# Fitting a helical minibinder to a lectin surface

A binder that covers a polar surface has to replace the hydrogen bonds that the surface makes with water, while also fitting against any exposed hydrocarbon. The site considered here poses both problems. It lies on a ricin-type beta-trefoil lectin domain protein from Nonomuraea montanisoli, where a valine and a proline sit beside aspartates, amide side chains and aromatic rings.

Target sequence: MTLGTDPVAASALRSVATQLCLDVPEGRRDDVGQLWVYSCNGTSAQQWTRTSTGQITVYDGLKCLGATESGTADGTAVGIHDCDGGDHQRWAFRSDGTIRGVASGLCLDVDVPSSRVQLWSCHDGDNQKWQAI

Starting binder, 72 residues: MDEEVRRELRRFYEQLRSSASSRRAFRRIAIRFFLVLQRAGYASPAVREAFREAYRGGRQDLMIELIEELLA

Predicted complex (target, then binder):
Amino acid sequence: MTLGTDPVAASALRSVATQLCLDVPEGRRDDVGQLWVYSCNGTSAQQWTRTSTGQITVYDGLKCLGATESGTADGTAVGIHDCDGGDHQRWAFRSDGTIRGVASGLCLDVDVPSSRVQLWSCHDGDNQKWQAI
Amino acid sequence: MDEEVRRELRRFYEQLRSSASSRRAFRRIAIRFFLVLQRAGYASPAVREAFREAYRGGRQDLMIELIEELLA
């Protein structure tokens, strides 16, 4: 029997371009407006779970990955926030390796010079490609 | 600048010039170039901003100029 609502097991999300992992700075568990990529280290700050509703959660569902302040423009910071069910906290994993925000249609993007994670117009760059590991 | 780093920068310079018509090749080469600079400690604030502008705009000419300035 197939249950389409079962969550995927937690995994790290590694940037293809940098080989670093999506990370909550300093292991903070409150709202964090700006995430980054950091050395993959297996901590709970790097363990992300996809839900059947398109959320990406951390800390056993405590917080949701989302566009900070519900932004939809290039350069919008991506953080962790209280899960509110909004489209700014919904994500589509694409076969081309991108992770796209439902509300914005933009790609989860690493600004390589700063290591910050943001939304940006989708392009072919490896800094918009991710691997679950 | 370390001689090994200068050699790597010359290699990126030649790669960028030879792949000028491909946005995919440009973006891949550019990221590799920046990661070499950053690991070696040559990514000053000015270099970071110049890289960001050239990369976001797809400006191969600006990226080439950045490498030329670093090699000067």

All structures and binding outcomes described here are computed predictions, and none has been measured experimentally.

The starting binder meets the target with its second and third helices. On helix 2, R24 forms a salt bridge with target D124, R27 lies against target H123, I31 touches target A17 and N127, and F34 covers target V112 and P113. On helix 3, R48, F51 and R52 gather around that proline, R52 and R56 pair with target D111, and Y55 hydrogen-bonds to target N127.

Every mutation is in the binder. Each mutant is made from the running best and compared with it, beginning with the starting design.

## The contact faces of helices 2 and 3

L35→E/R48→T/R56→K scores below the running best. Originally, L35 grazes target A17 and V112, R48 hydrogen-bonds to the backbone of target P113, and R56 reaches target D111 and W120. The mutant has no reliable docked position, so its contacts are unknown. A carboxylate near nonpolar groups could be costly, as could shorter side chains on helix 3, but these effects cannot be separated.

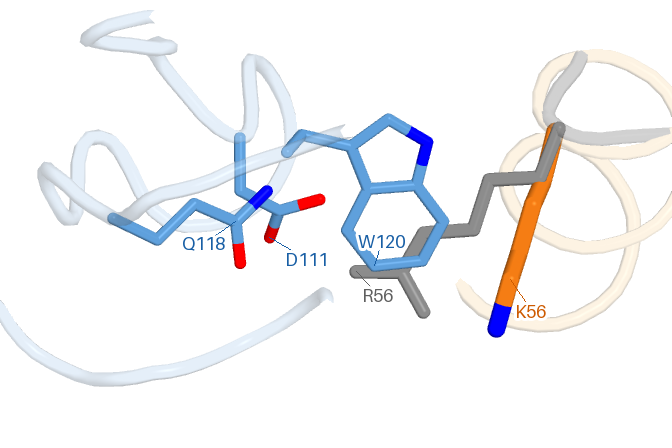
R56→K overlaid on the earlier pose near target D111, Q118 and W120, with the old side chain gray, the new one orange and target residues blue. Only one of the repeated predictions is pictured each time, with dashes for its possible hydrogen bonds; some don't hold up in repeat predictions, and the text doesn't count them.

With I31→L/F34→N, predicted affinity decreases. Leucine rearranges the branching that meets target A17 and N127, while asparagine puts a small polar amide where a ring covers target V112 and P113. The new placement is uncertain, though poorer nonpolar packing is a plausible cause.

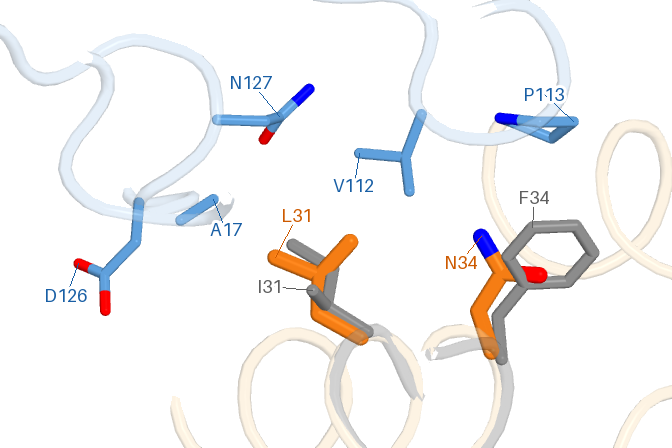
I31→L/F34→N overlaid on the earlier pose, with target A17, V112, P113 and N127.

Y55→T comes out behind in the prediction. Tyrosine both rests against target N127 and hydrogen-bonds to it, whereas the threonine mutant cannot be placed with confidence. Threonine also has a hydroxyl, but holds it much closer to the backbone, probably too close to span the same gap.

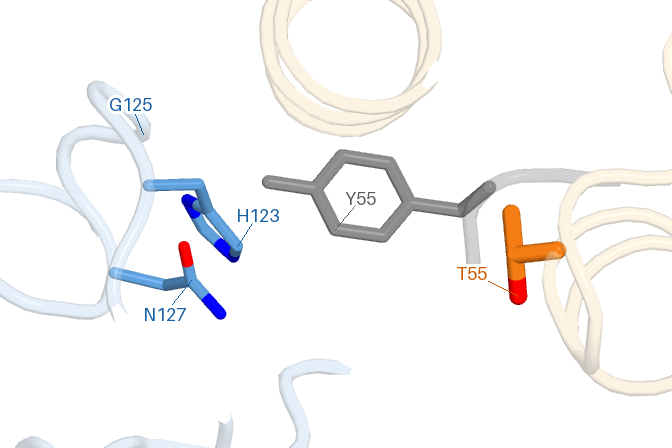
Y55→T beside target H123, G125 and N127.

Predicted affinity falls with L35→M. Leucine only brushes target A17 and V112, yet replacing it with another nonpolar residue leaves the docking unresolved. Such light contacts do not explain the result.

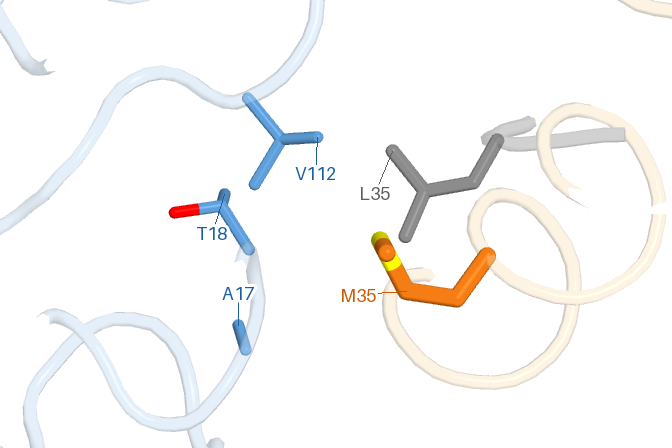
L35→M beside target A17, T18 and V112.

The mutant I31→N/Q38→M scores below the running best. It makes the contact with target A17 and N127 polar, and removes an amide at the fringe of target V112 and P113. No dependable complex emerges. Asparagine may be a poor partner for the alanine methyl group, although either mutation could be responsible.

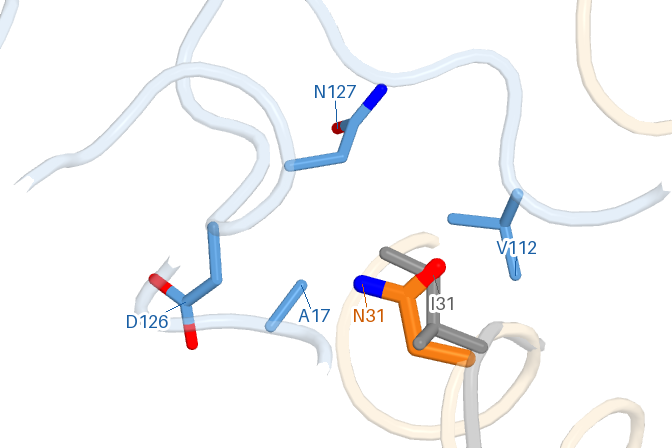
I31→N superimposed on the earlier pose, with target A17, V112, D126 and N127.

## Around target P113 and its neighbours

For F34→L/R52→L, predicted affinity decreases. F34 covers target V112 and P113, while R52 lies against target P113 and forms a salt bridge with target D111. Leucine can supply hydrocarbon at either position, but it has less reach than either original and no charge. Either loss might account for the mutant's uncertain placement.

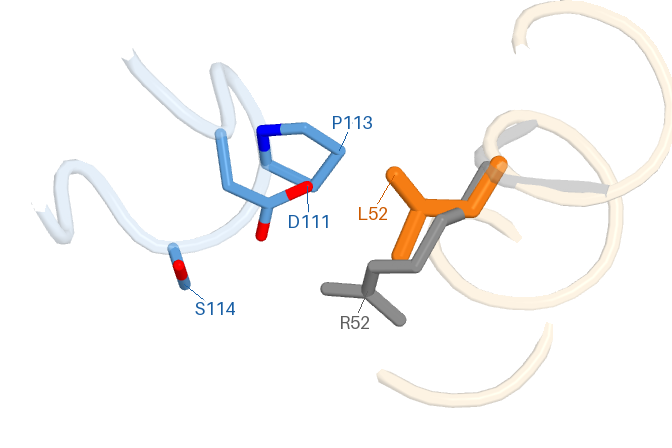
R52→L overlaid on the earlier pose, with target D111, P113 and S114.

F34→Y/F51→Y comes out behind in the prediction. Both phenylalanines touch target P113, and adding a hydroxyl to each leaves no trustworthy binding geometry. A hydroxyl needs room and a hydrogen-bond partner, which this nonpolar patch may not offer to one or both rings.

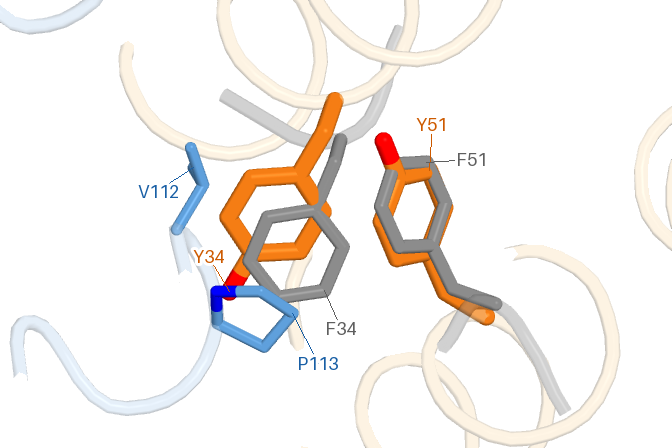
F34→Y/F51→Y around target V112 and P113.

With F34→S/R48→Y/R52→S, predicted affinity falls. The mutations remove the ring over target V112, the arginine bonded to the backbone of target P113, and a charge paired with target D111. New contacts cannot be assigned, but the small serines probably leave much of this surface uncovered.

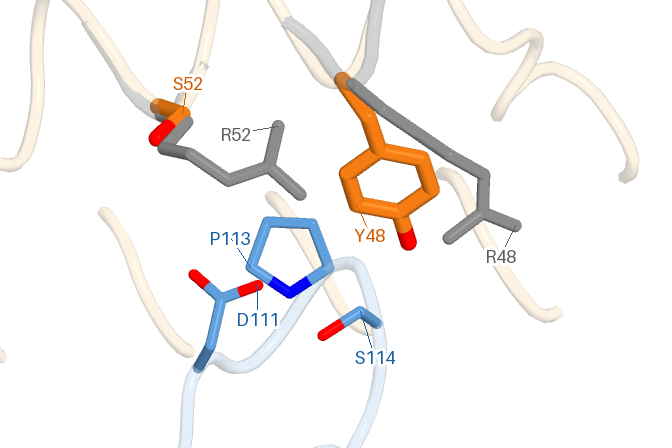
R48→Y/R52→S superimposed on the earlier pose, with target D111, P113 and S114.

L35→F/Y55→S scores below the running best, which is still the starting design. A bulky ring replaces the leucine beside target A17 and V112, and serine replaces the tyrosine bonded to target N127. The docking is again uncertain. Serine, like threonine, is probably too short, though the phenylalanine may also contribute.

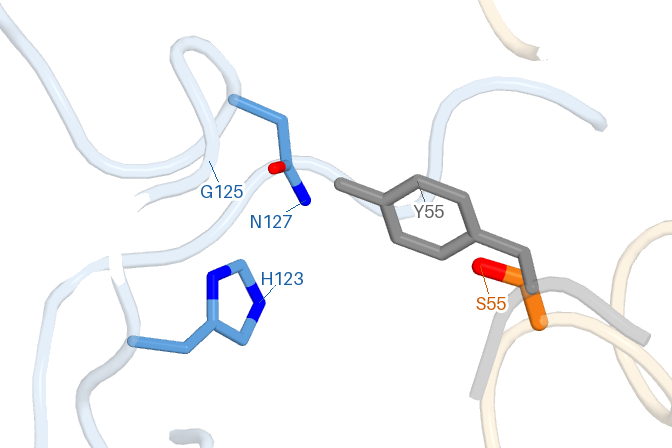
Y55→S overlaid on the earlier pose, with target H123, G125 and N127.

R48→K scores far above the running best. Lysine stays against target P113 but gives up arginine's hydrogen bond to its backbone. Elsewhere, binder R28 gains a salt bridge with target D126, and binder I31 loses contact with target N127. These distant changes suggest that the binder settles a little differently, although the local contacts do not explain so large a gain. K48 is carried forward.

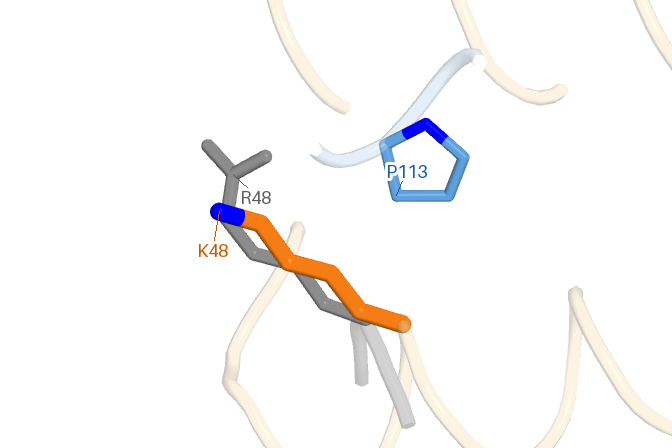
R48→K beside target P113.

Predicted affinity falls sharply with F34→L/Q38→W. Before the change, F34 covers target V112 and P113 while Q38 only skims them; afterwards the binder has no well-defined position. Shrinking the central residue while greatly enlarging its neighbour may spoil the fit to this patch.

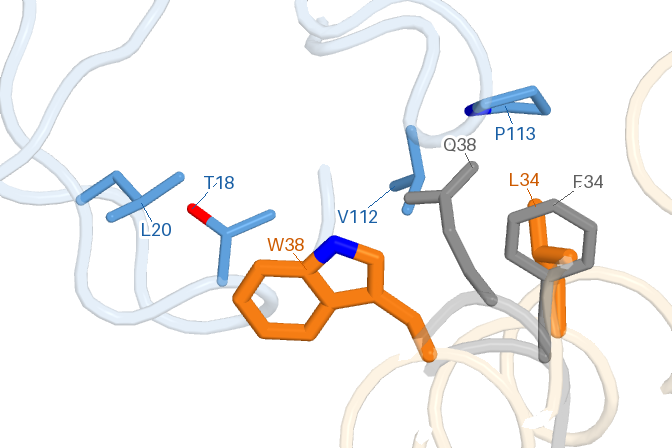
F34→L/Q38→W near target T18, L20, V112 and P113.

## The polar surface from target D109 to N127

F33→L/F34→I/R56→Y comes out behind in the prediction. Position 33 makes no consistent target contact with either side chain. I34 keeps target V112 but loses P113. Y56 exchanges arginine's salt bridge for hydrogen bonds to target D111 and Q118, and still rests on target W120.

Contacts also shift along helix 2. Binder R24, I31 and L35 gain packing against target D124, N127 and A17 respectively, while binder R27 leaves target G125, I31 leaves target A17, and R28 loses its salt bridge with target D126. These losses may outweigh the gains, but no single mutation can be blamed.

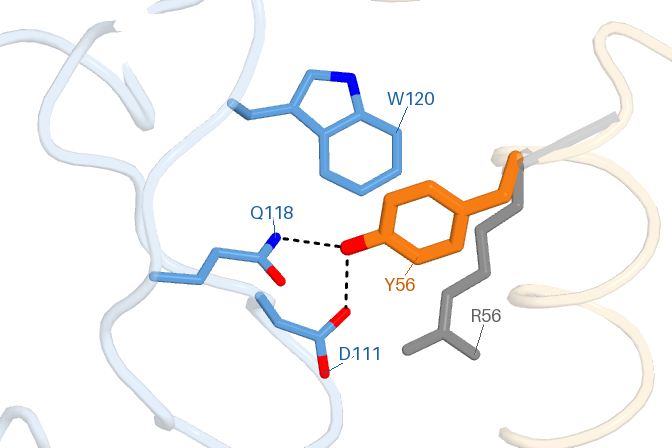
R56→Y near target D111, Q118 and W120, with the old binder overlaid on the new pose.

With R28→H/R52→W/R56→W, predicted affinity decreases greatly. All three arginines form salt bridges, R28 with target D126 and the other two with target D111. The mutant cannot be docked reliably. Removing three positive charges opposite an acidic surface is probably costly, and two indole rings may also crowd it.

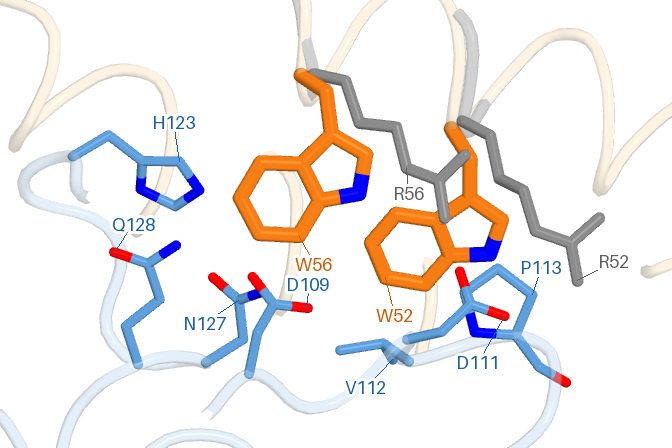
R52→W/R56→W superimposed on the earlier pose, with target D109, D111, P113 and N127.

For F51→W/R56→Y, predicted affinity rises. F51 touches only target P113, whereas the larger W51 reaches V112 as well. Y56 gives up the salt bridge with target D111 but hydrogen-bonds to target D109, Q118, N127 and the backbone of V110, while lying against target D109 and W120. Tyrosine thus finds largely different partners here than it does alongside F33→L/F34→I. Both the wider nonpolar cover and this polar network may help, and the pair is carried forward.

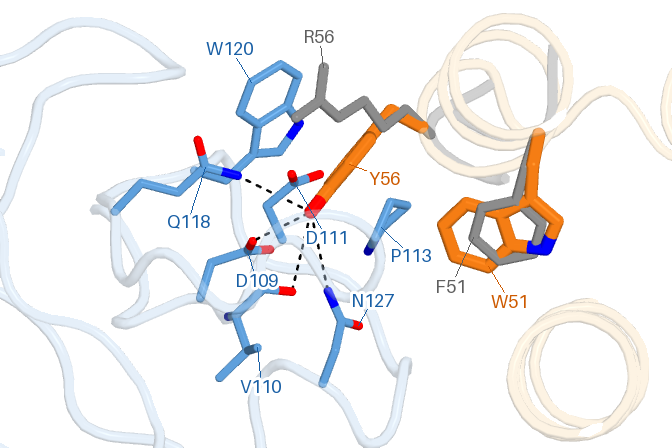
F51→W/R56→Y with target D109, V110, P113, Q118, W120 and N127.

I31→R/Y56→V scores far below the new running best. A long, charged side chain replaces the isoleucine against target A17, and valine has neither the reach nor the hydroxyl of Y56. No credible placement results, and either change could be the cause.

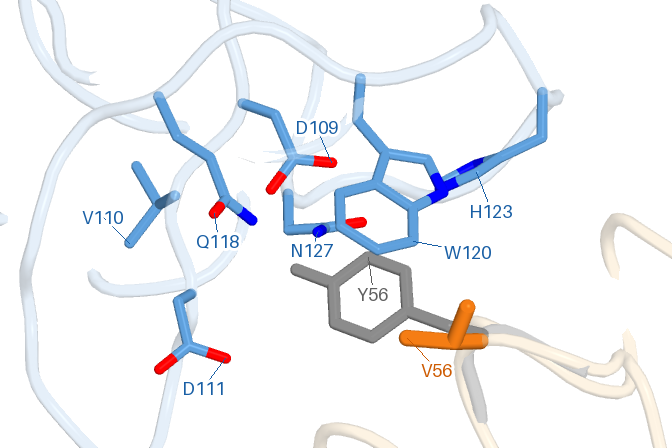
Y56→V overlaid on the earlier pose, with target D109, V110, Q118, W120 and N127.

Y56→F comes out far behind in the prediction. Phenylalanine retains the ring that lies against target D109 and W120 and lacks only the hydroxyl, yet the binder's position becomes uncertain. This single change suggests that the hydrogen bonds to target D109, V110, Q118 and N127 are central to what tyrosine provides.

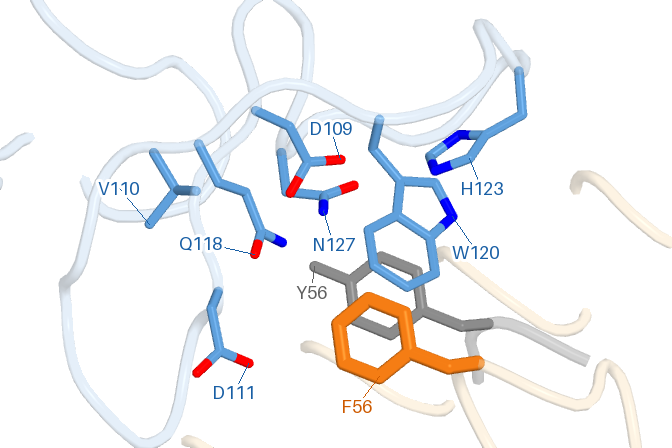
Y56→F near target D109, V110, Q118, W120 and N127.

With Y55→L, predicted affinity falls steeply. In the running best, Y55 lies against target H123 and N127 and hydrogen-bonds to the latter. The leucine mutant has no settled binding geometry. Since neither a small hydroxyl-bearing residue nor an aliphatic one serves here, the position probably needs ring and polar tip together.

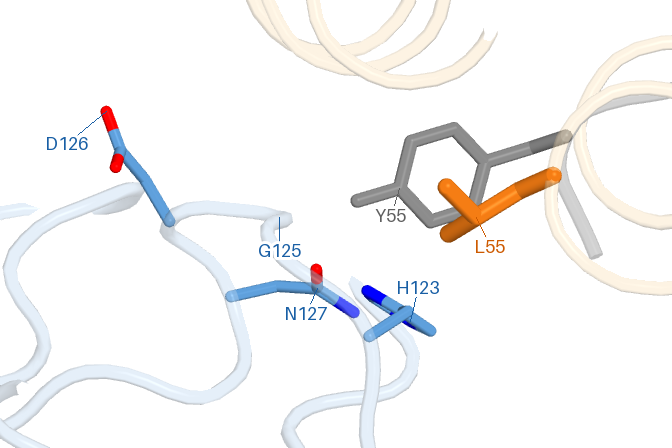
Y55→L beside target H123, G125, D126 and N127.

## The rim of the valine and proline patch

Predicted affinity increases with R23→Q/F34→M/Q38→L. Neither residue at position 23 keeps a contact with the target. M34 covers target V112 and P113 as phenylalanine does, and L38 rests against both where glutamine only grazes them. Binder L35 also gains packing against target V112. Flexible methionine may let the two leucines close around the patch, although the contributions are not isolated. All three mutations are carried forward.

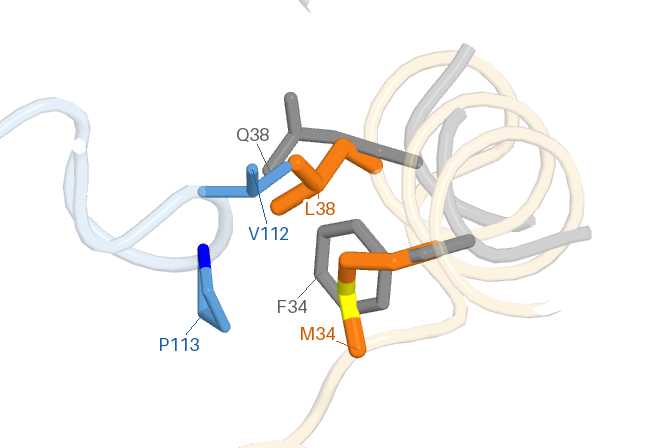
F34→M/Q38→L around target V112 and P113.

K48→R scores about level with the running best. Arginine restores the hydrogen bond to the backbone of target P113 and, like lysine, lies against that residue. The bond therefore seems to add little, and lysine's earlier advantage appears to depend on the surrounding sequence. K48 is retained.

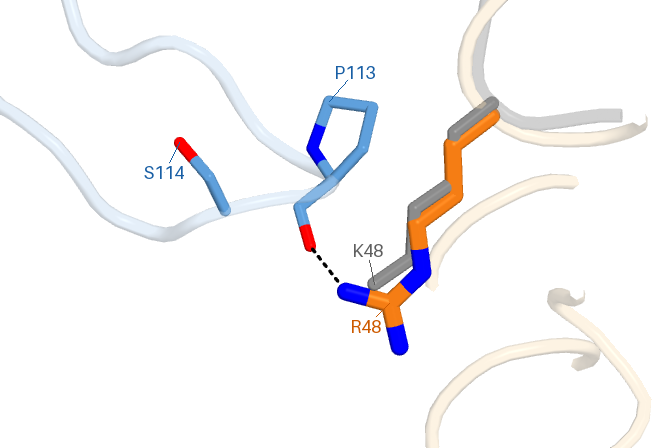
K48→R beside target P113 and S114.

## The whole interface

The best design overall is R23→Q/F34→M/Q38→L/R48→K/F51→W/R56→Y. It scores far above the starting binder, and its interface is predicted with confidence.

Final binder: MDEEVRRELRRFYEQLRSSASSQRAFRRIAIRFMLVLLRAGYASPAVKEAWREAYYGGRQDLMIELIEELLA

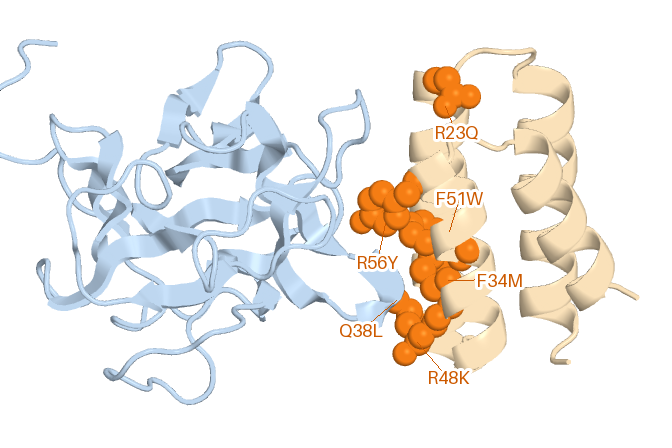
The final complex, with the target pale blue, the binder pale orange and the side chains that differ from the start as orange spheres.

The predictions favor a pair of tyrosines on helix 3. Binder Y55 meets target H123 and N127, while binder Y56 lays its ring against target W120 and hydrogen-bonds to target D109, V110, Q118 and N127. Single mutations support both positions, arguing against a shorter side chain at 55 or removal of the hydroxyl at 56.

Over target V112 and P113, the predictions favor a nonpolar cover, formed by binder M34, L35, L38 and W51, with I31 against target A17 nearby. Shape seems to matter as well as hydrophobicity, since even methionine at 35 lowers predicted affinity. Mutants that include polar residues at 31, 34 or 35, or tryptophan at 38, also score lower, though always in combination with other changes. Position 48 accepts lysine or arginine in the final setting.

Around these contacts, the predictions favor keeping positive charge opposite the aspartates, with binder R24, R28 and R52 paired with target D124, D126 and D111 respectively. Stripping several arginines at once is best avoided; in the final design, the salt bridge given up at position 56 is replaced by a network of hydrogen bonds.